# Mutating a nanobody against yeast RAD23

The target, from the UV excision repair protein RAD23 of Saccharomyces cerevisiae: MVSLTFKNFKKEKVPLDLEPSNTILETKTKLAQSISCEESQIKLIYSGKVLQDSKTVSECGLKDGDQVVFMVSQKKSTKTKVTERDPNSSSVDKLAAALEHHHHHH

The starting binder, a 122-residue nanobody (VHH): QVQLQESGGGLVQAGGSLRLSCAASGTSYIIAMMGWYRQAPGKEREFVATIIIDGDAEYADSVKGRFTISRDNAKNTVYLQMNSLKPEDTAVYYCAVDANNRSRPGRVDDYWGQGTQVTVSS

Modelled complex:
């Protein structure tokens, strides 16, 4: 069991108990439940790096008693999502596919 | 110890602009998150904006679209560009930093600036 404290810029602290084999995605899921958001909104920062979802607690080097910084992004609805319901031409499909795989419009 | 030096506050007319800067020193630390709070007279200190090491940022709803936060990682400096200022933006603006020790990244220490006054006249 690895006991971690998650801290945001507002100085709110959330303690979680994890296993070394838990993924960062599972960790975000537990944190999201605790703070009433979606795991996709959460970024975790440890040792100057944003942690990757597919890594485990152990692989990130997280140790019992460590603090992890988190940020909750505001969910933004993209207007481009409407292109997924194209009725007419295949050219719309090509555009929609490209847009749906890349959301760097901020 | 991380030391924070703020600058850029002042008096400005409504609709005007100001740019705040905050330089962090303390090379033995990794600056994970930098940002700004503000406190108006008689109110609680409130979140304004924050930016993490990869450049992703978050804003309070009241300033979104008018304020832009940025950072220069080489200088450990955070900036707040404040445009379209309103009288309700009048407050003391505090730089704040969450920093990790390079040798023991499991500790996160909080550092606060002394604050810089921003006054927006109508």
């Amino acid at each position: 069991m690895v006991s971690l404290t998650f801290k945001n810029f507002k100085k709110e602290k959330v303690p979680l108990d994890l296993e070394p084999s838990n993924t960062i995605l599972e960790t975000k899921t537990k944190l999201a439940q605790s703070i009433s958001c979606e795991e996709s909104q959460i970024k975790l920062i440890y040792s100057g790096k944003v942690l990757q979802d597919s890594k485990t607690v152990s692989e990130c080097g997280l140790k019992d008693g460590d603090q992890v910084v988190f940020m909750v992004s505001q969910k933004k609805s993209t207007k481009t999502k409407v292109t997924e319901r194209d009725p007419n031409s295949s050219s719309v499909d090509k555009l929609a596919a490209a847009l749906e795989h890349h959301h760097h419009h901020h | 110890q991380v030391q924070l030096q703020e600058s850029g506050g002042g008096l400005v007319q409504a609709g005007g602009s100001l740019r705040l800067s905050c330089a962090a020193s303390g090379t033995s630390y990794i600056i994970a998150m930098m940002g700004w709070y503000r406190q108006a007279p008689g109110k609680e200190r409130e979140f304004v904006a924050t930016i993490i090491i990869d450049g992703d940022a978050e804003y309070a709803d009241s300033v979104k679209g008018r304020f832009t936060i940025s950072r220069d990682n080489a200088k450990n400096t955070v900036y707040l560009q404040m445009n379209s200022l309103k009288p309700e933006d009048t407050a003391v603006y505090y730089c704040a930093v969450d920093a990790n020790n390079r040798s023991r990244p499991g500790r996160v220490d909080d550092y606060w600036g002394q604050g810089t006054q921003v006054t927006v006249s109508s």

Residues are numbered sequentially along each chain, without an antibody numbering scheme. The site covered a set of target strands and their adjoining loops. It combined nonpolar side chains (F9, I45, V50, V69 and M71) with lysines (K7, K10, K11 and K43) and polar groups such as Q67. All structures and effects on binding described here came from computational prediction, not measurement.

## M33E

Compared with the starting binder, M33E was predicted to bind better. In CDR1, methionine had rested against the target's F9, V69 and M71, and glutamate kept only the first two. Binder E58 also gained contacts with target S73 and Q74. A charge beside nonpolar residues is not an obvious improvement, so the benefit may have come from these surrounding adjustments. M33E was carried forward.

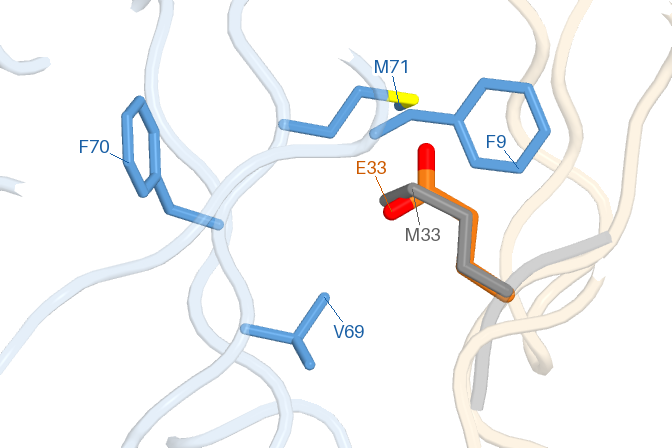
M33E near target F9, V69, F70 and M71, with the old side chain in gray, the new one in orange and target residues in blue. Throughout, dashed lines are the polar contacts of just the one model drawn; the description keeps to bonds found in a majority of the models.

## D56R, D98A and V108A

The sequence containing these three mutations was predicted to bind far more loosely than the best design so far. Binder D56 and D98 had formed salt bridges with target K43 and K11, respectively, while binder V108 lay against target Q67 and V69. The candidate could not be placed reliably on the target. Reversing one charge, removing another and trimming a nonpolar contact could all have contributed, but their effects could not be separated.

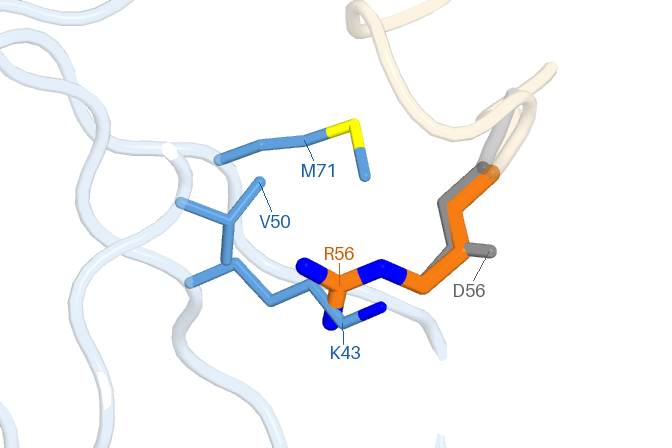
D56R, overlaid on the earlier design's pose, with target K43, V50 and M71.

## D56S

For binding to the target, D56S was computed to be about neutral. In CDR2, a hydrogen bond from serine to the target's K43 replaced the aspartate's salt bridge and packing. A polar partner for this lysine apparently sufficed, even without a charge. D56 was retained.

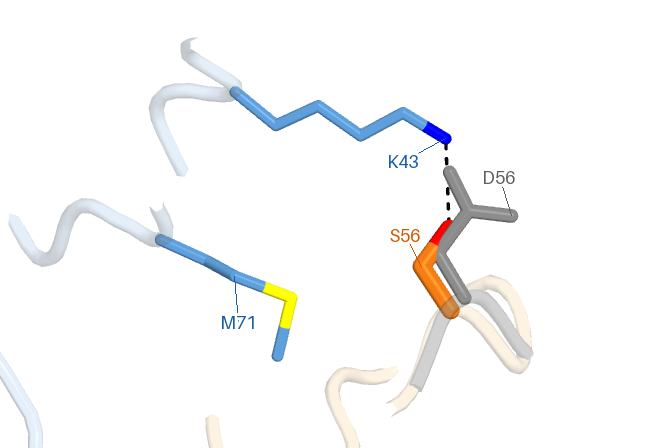
D56S with target K43 and M71.

## E33Y

Predicted binding dropped sharply with E33Y. Tyrosine kept the contact with target F9 and hydrogen-bonded to its backbone and to target K11, but lost the glutamate's contact with target V69. The ring may have been too bulky for this spot, whatever its new bonds offered. E33 stayed.

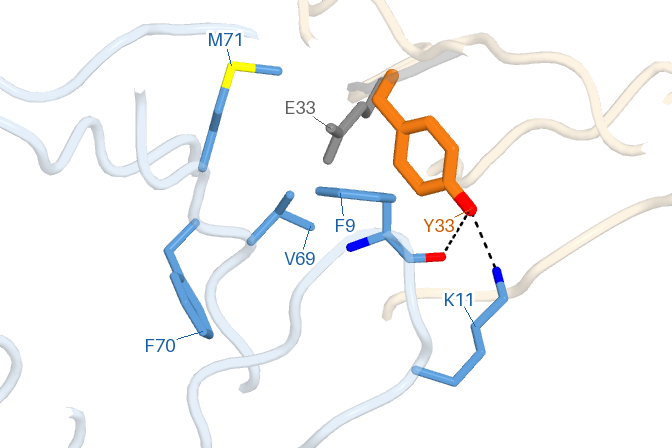
E33Y with target F9, K11, V69, F70 and M71.

## D98M

Against the best design so far, D98M was predicted to be better. This CDR3 position traded its salt bridge with target K11 for packing against target K7, N8, F9 and V69. Methionine is flexible and nonpolar, which probably suited the surface around F9 and V69.

Elsewhere, binder E58 left target S73 and Q74 for a salt bridge with target K10. The target's K7 gained a hydrogen bond to the backbone of binder V108 and lost its salt bridge with binder D110. D98M joined M33E in the best design so far.

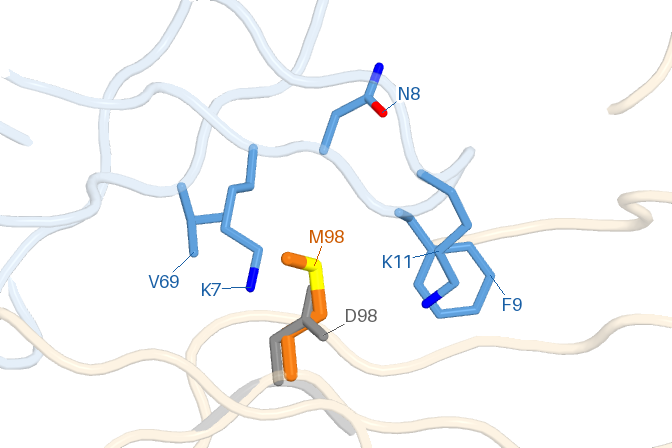
D98M with target K7, N8, F9, K11 and V69.

## V108P

The sequence containing V108P bound far more loosely in the prediction. This CDR3 valine had made backbone hydrogen bonds to target K7 and Q67 while packing against Q67 and V69. Proline held no stable contact, the binder shifted, and its P105 left target Y46 and S47. Proline has no backbone NH and restricts the chain's shape, either of which could have disrupted this attachment. V108 stayed.

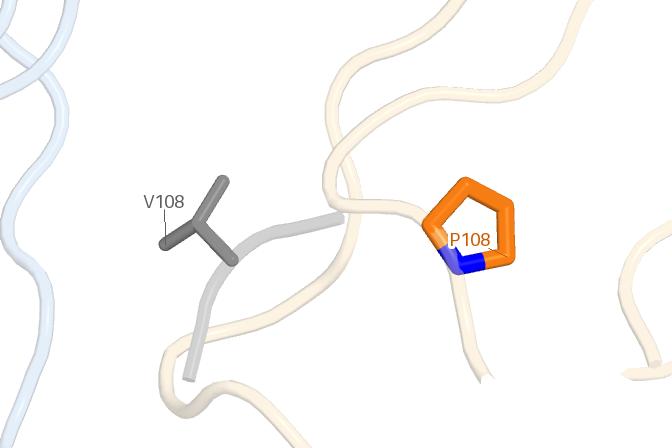
V108P, with the old binder overlaid on the new pose and no target residue near enough to draw.

## M98Y

For binding to the target, M98Y was modelled as detrimental. Tyrosine still touched target N8, F9 and V69 and added a hydrogen bond to the N8 backbone, but it lost the contact with target K7. A rigid ring presumably followed this surface less well than methionine, which was kept.

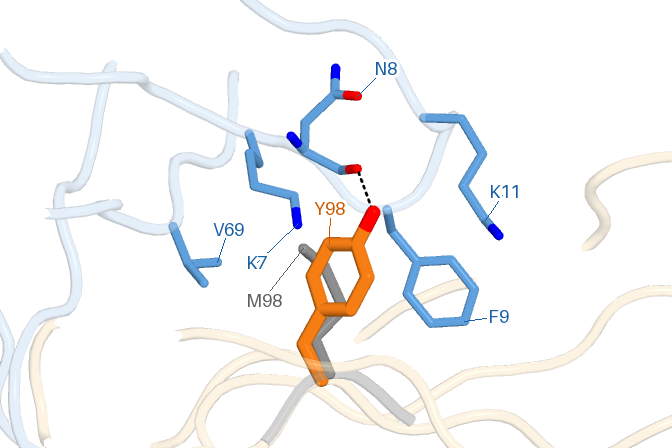
M98Y with target K7, N8, F9, K11 and V69.

## A57P

Expected binding fell with A57P. Both alanine and proline only grazed the target's M71 from CDR2, and the neighboring binder residues E58 and Y59 even gained contacts with target Q74. The contacts did not explain the loss, though backbone strain was a possibility. A57 was kept.

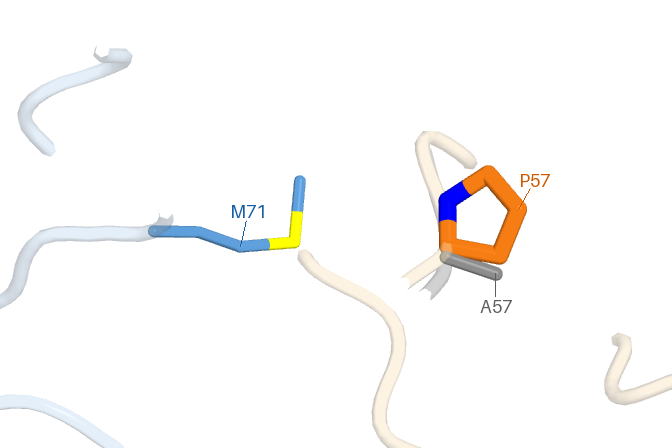
A57P beside target M71.

## E33A, N101P and R104N

Relative to the best design so far, this combination was predicted to bind better. Alanine at binder position 33 only brushed target F9 and V69, where glutamate had packed against them. CDR3 positions 101 and 104 had no lasting target contact before or after. Binder I30, D54 and E58 gained packing against target S47, K43 and Q74, respectively.

Removing a charge from a nonpolar patch might have helped, as might stiffening CDR3, but no single mutation could be credited. All three were carried forward alongside D98M.

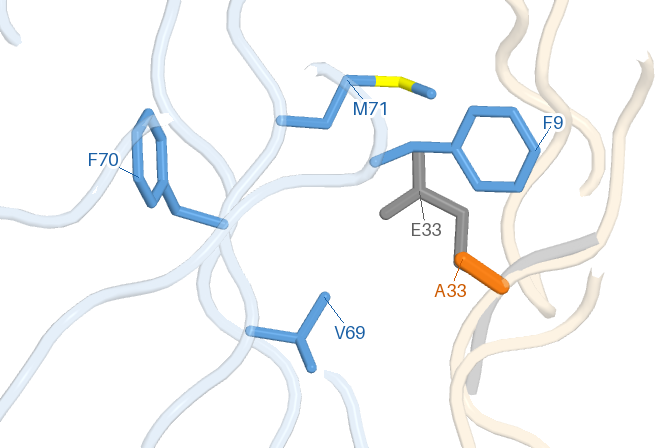
E33A with target F9, V69, F70 and M71.

## I53L

The sequence containing I53L was predicted to bind about as tightly as before. In CDR2, leucine kept the isoleucine's contacts with target G48 and V50 but lost target K49, and binder D54 stopped packing against target K43. This loop surface seemed to accept either nonpolar shape. I53 remained.

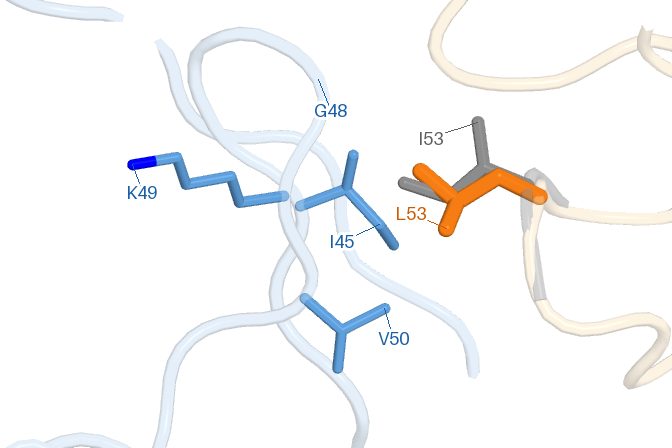
I53L with target I45, G48, K49 and V50.

## D56E

For predicted binding, D56E was roughly neutral. The longer acid preserved the salt bridge with target K43 and the packing against K43 and M71, and added a hydrogen bond to target S73. As with serine, the result suggested a position tolerant of different polar partners for the lysine. D56 again remained.

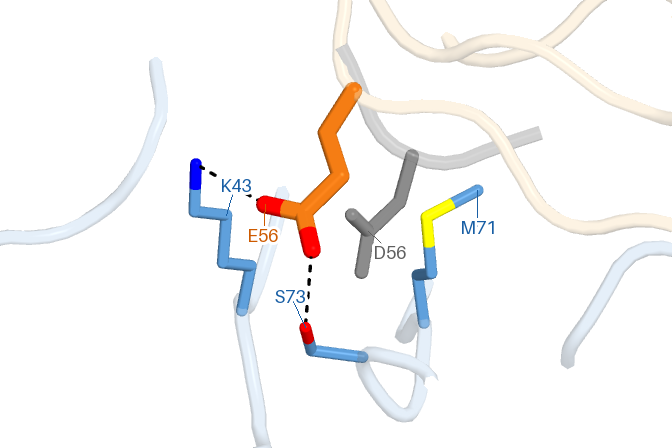
D56E with target K43, M71 and S73.

## G35P

Modelled binding dropped steeply with G35P. Glycine, at the end of CDR1, had made only glancing contact with target F9. Proline packed against that ring, but the binder shifted, and its I30, D54 and E58 lost packing against target S47, K43 and Q74. Proline may have crowded F9 or distorted the binder's backbone. G35 was kept.

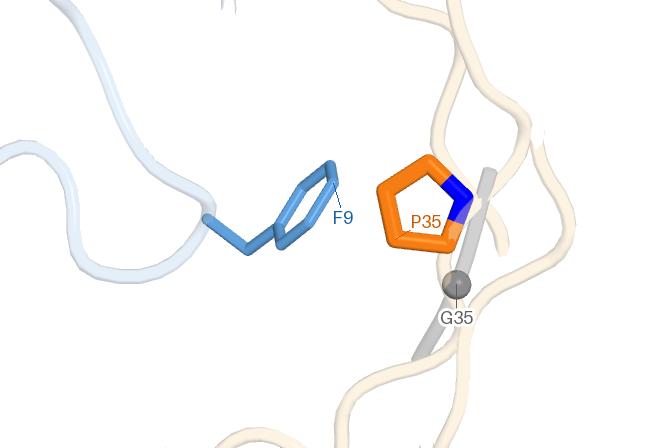
G35P beside target F9.

## G35D

Set against the best design so far, G35D was predicted to be worse. Aspartate formed a salt bridge with target K11, which glycine could not do. However, binder framework residues Y37 and F47 lost their packing against target F9 and K10, respectively. Both substitutions at position 35 were consistent with glycine leaving needed room for F9, and glycine stayed.

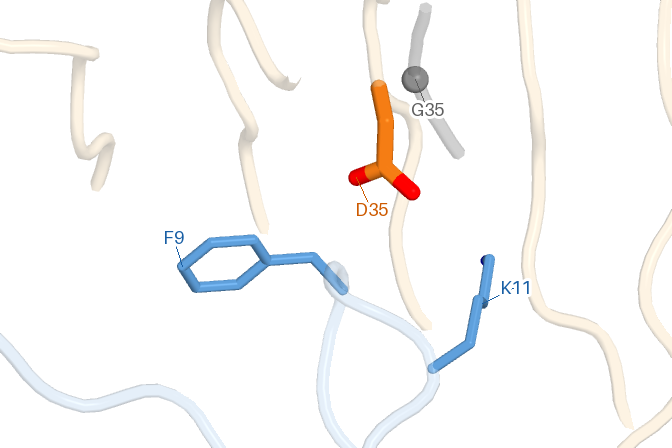
G35D with target F9 and K11.

## M98H

The sequence containing M98H was computed to bind far more loosely. Histidine touched target F9 and V69 and hydrogen-bonded to the backbone of target N8, but lost methionine's packing against K7 and N8. Binder D110 also switched its salt bridge from target K11 to K7. Like tyrosine, histidine put a rigid ring here, and its greater polarity may have made the fit poorer still. M98 was retained.

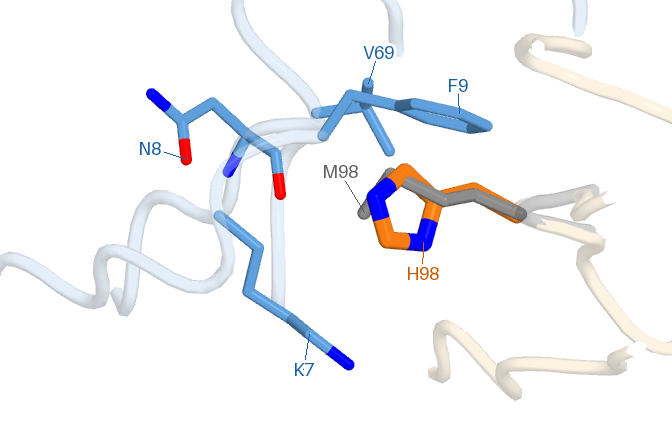
M98H with target K7, N8, F9 and V69.

## G106L

For binding to the target, G106L was predicted to be detrimental. The main-chain hydrogen bond between this CDR3 position and target Q67 survived, but binder P105 lost its contacts with target Y46 and S47. Glycine probably allowed a loop shape that leucine could not easily adopt. G106 stayed.

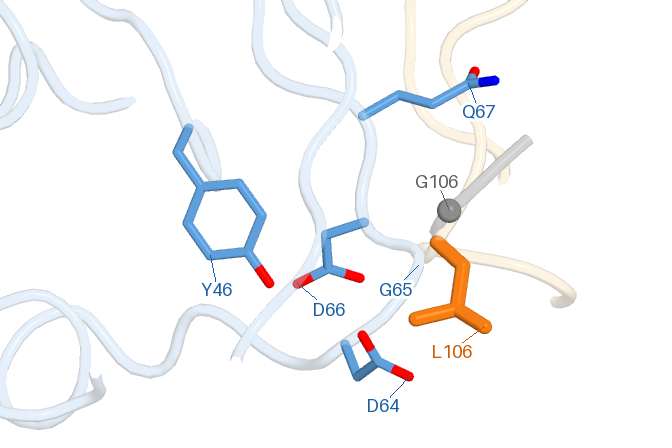
G106L with target Y46, D64, G65, D66 and Q67.

## M98I, V108F and D110Y

Computed binding declined with these three CDR3 mutations. Isoleucine at 98 kept target F9 and V69 but lost K7 and N8. Phenylalanine at 108 extended its packing to target K7 and V68 but lost the backbone hydrogen bond to K7. Tyrosine at 110 exchanged the salt bridge with target K11 for packing against F9 and K11 and a hydrogen bond to the N8 backbone. The added aromatic contacts apparently did not make up for the losses, though no one mutation could be blamed. None was kept.

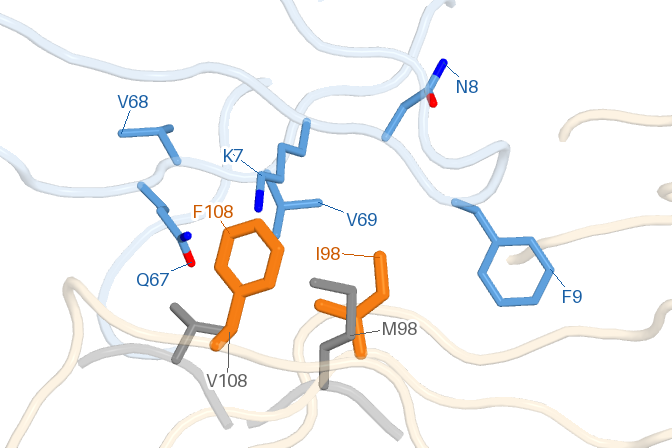
V108F and M98I with target K7, N8, F9, Q67, V68 and V69.

## A57H

Compared with the best design so far, A57H was predicted to be about equivalent. Alanine had skimmed target M71, and histidine skimmed both M71 and Q74, while binder T50 gained contact with M71. The tolerance of a larger side chain suggested that proline's earlier penalty had come from its backbone constraint. A57 remained.

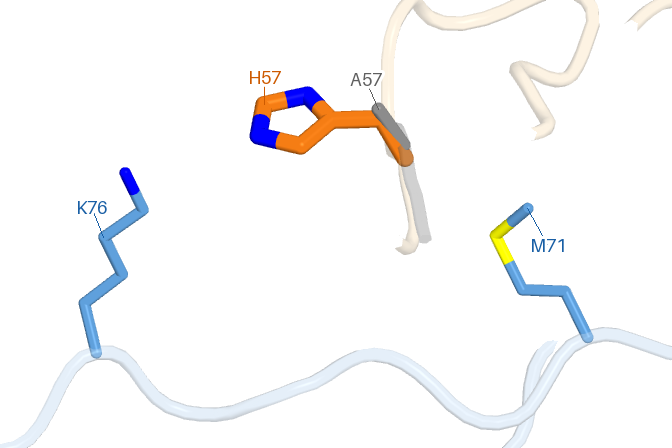
A57H with target M71 and K76.

## The resulting design and the target's preferences

The best design overall differed from the start by M33A, D98M, N101P and R104N. It was predicted to bind far better, with a confidently modelled interface.

Its sequence: QVQLQESGGGLVQAGGSLRLSCAASGTSYIIAAMGWYRQAPGKEREFVATIIIDGDAEYADSVKGRFTISRDNAKNTVYLQMNSLKPEDTAVYYCAVMANPRSNPGRVDDYWGQGTQVTVSS

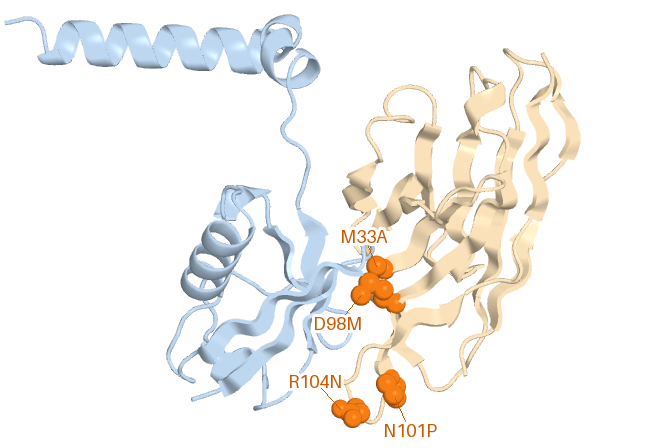
The final complex, with the target in pale blue, the binder in pale orange and side chains that differ from the start as orange spheres.

The predictions favored a close, largely nonpolar fit around the target's F9 and V69. Binder Y37, F47, T50, A96 and M98 surrounded F9, while A32, M98 and V108 covered V69. At position 98, flexible methionine was preferred to aspartate, tyrosine or histidine. Glycine was preferred at 35, and the best design had a small alanine at 33, although that mutation was never tested alone.

They also favored preserving the CDR3 backbone, with G106 and V108 hydrogen-bonded to target Q67 and P105 against target Y46 and S47. In CDR2, nonpolar I52 and I53 covered the target surface around I45 and V50. Binder D54 and D56 paired with target K43, E58 with K10, and D110 with K11, although serine or glutamate served about equally well at 56.

The changes to avoid, according to the predictions, were proline at binder positions 35, 57 and 108, tyrosine at 33, polar rings at 98, aspartate at 35 and leucine at 106. New hydrogen bonds or salt bridges did not improve predicted binding when they came at the expense of the fit around the target's F9 and V69.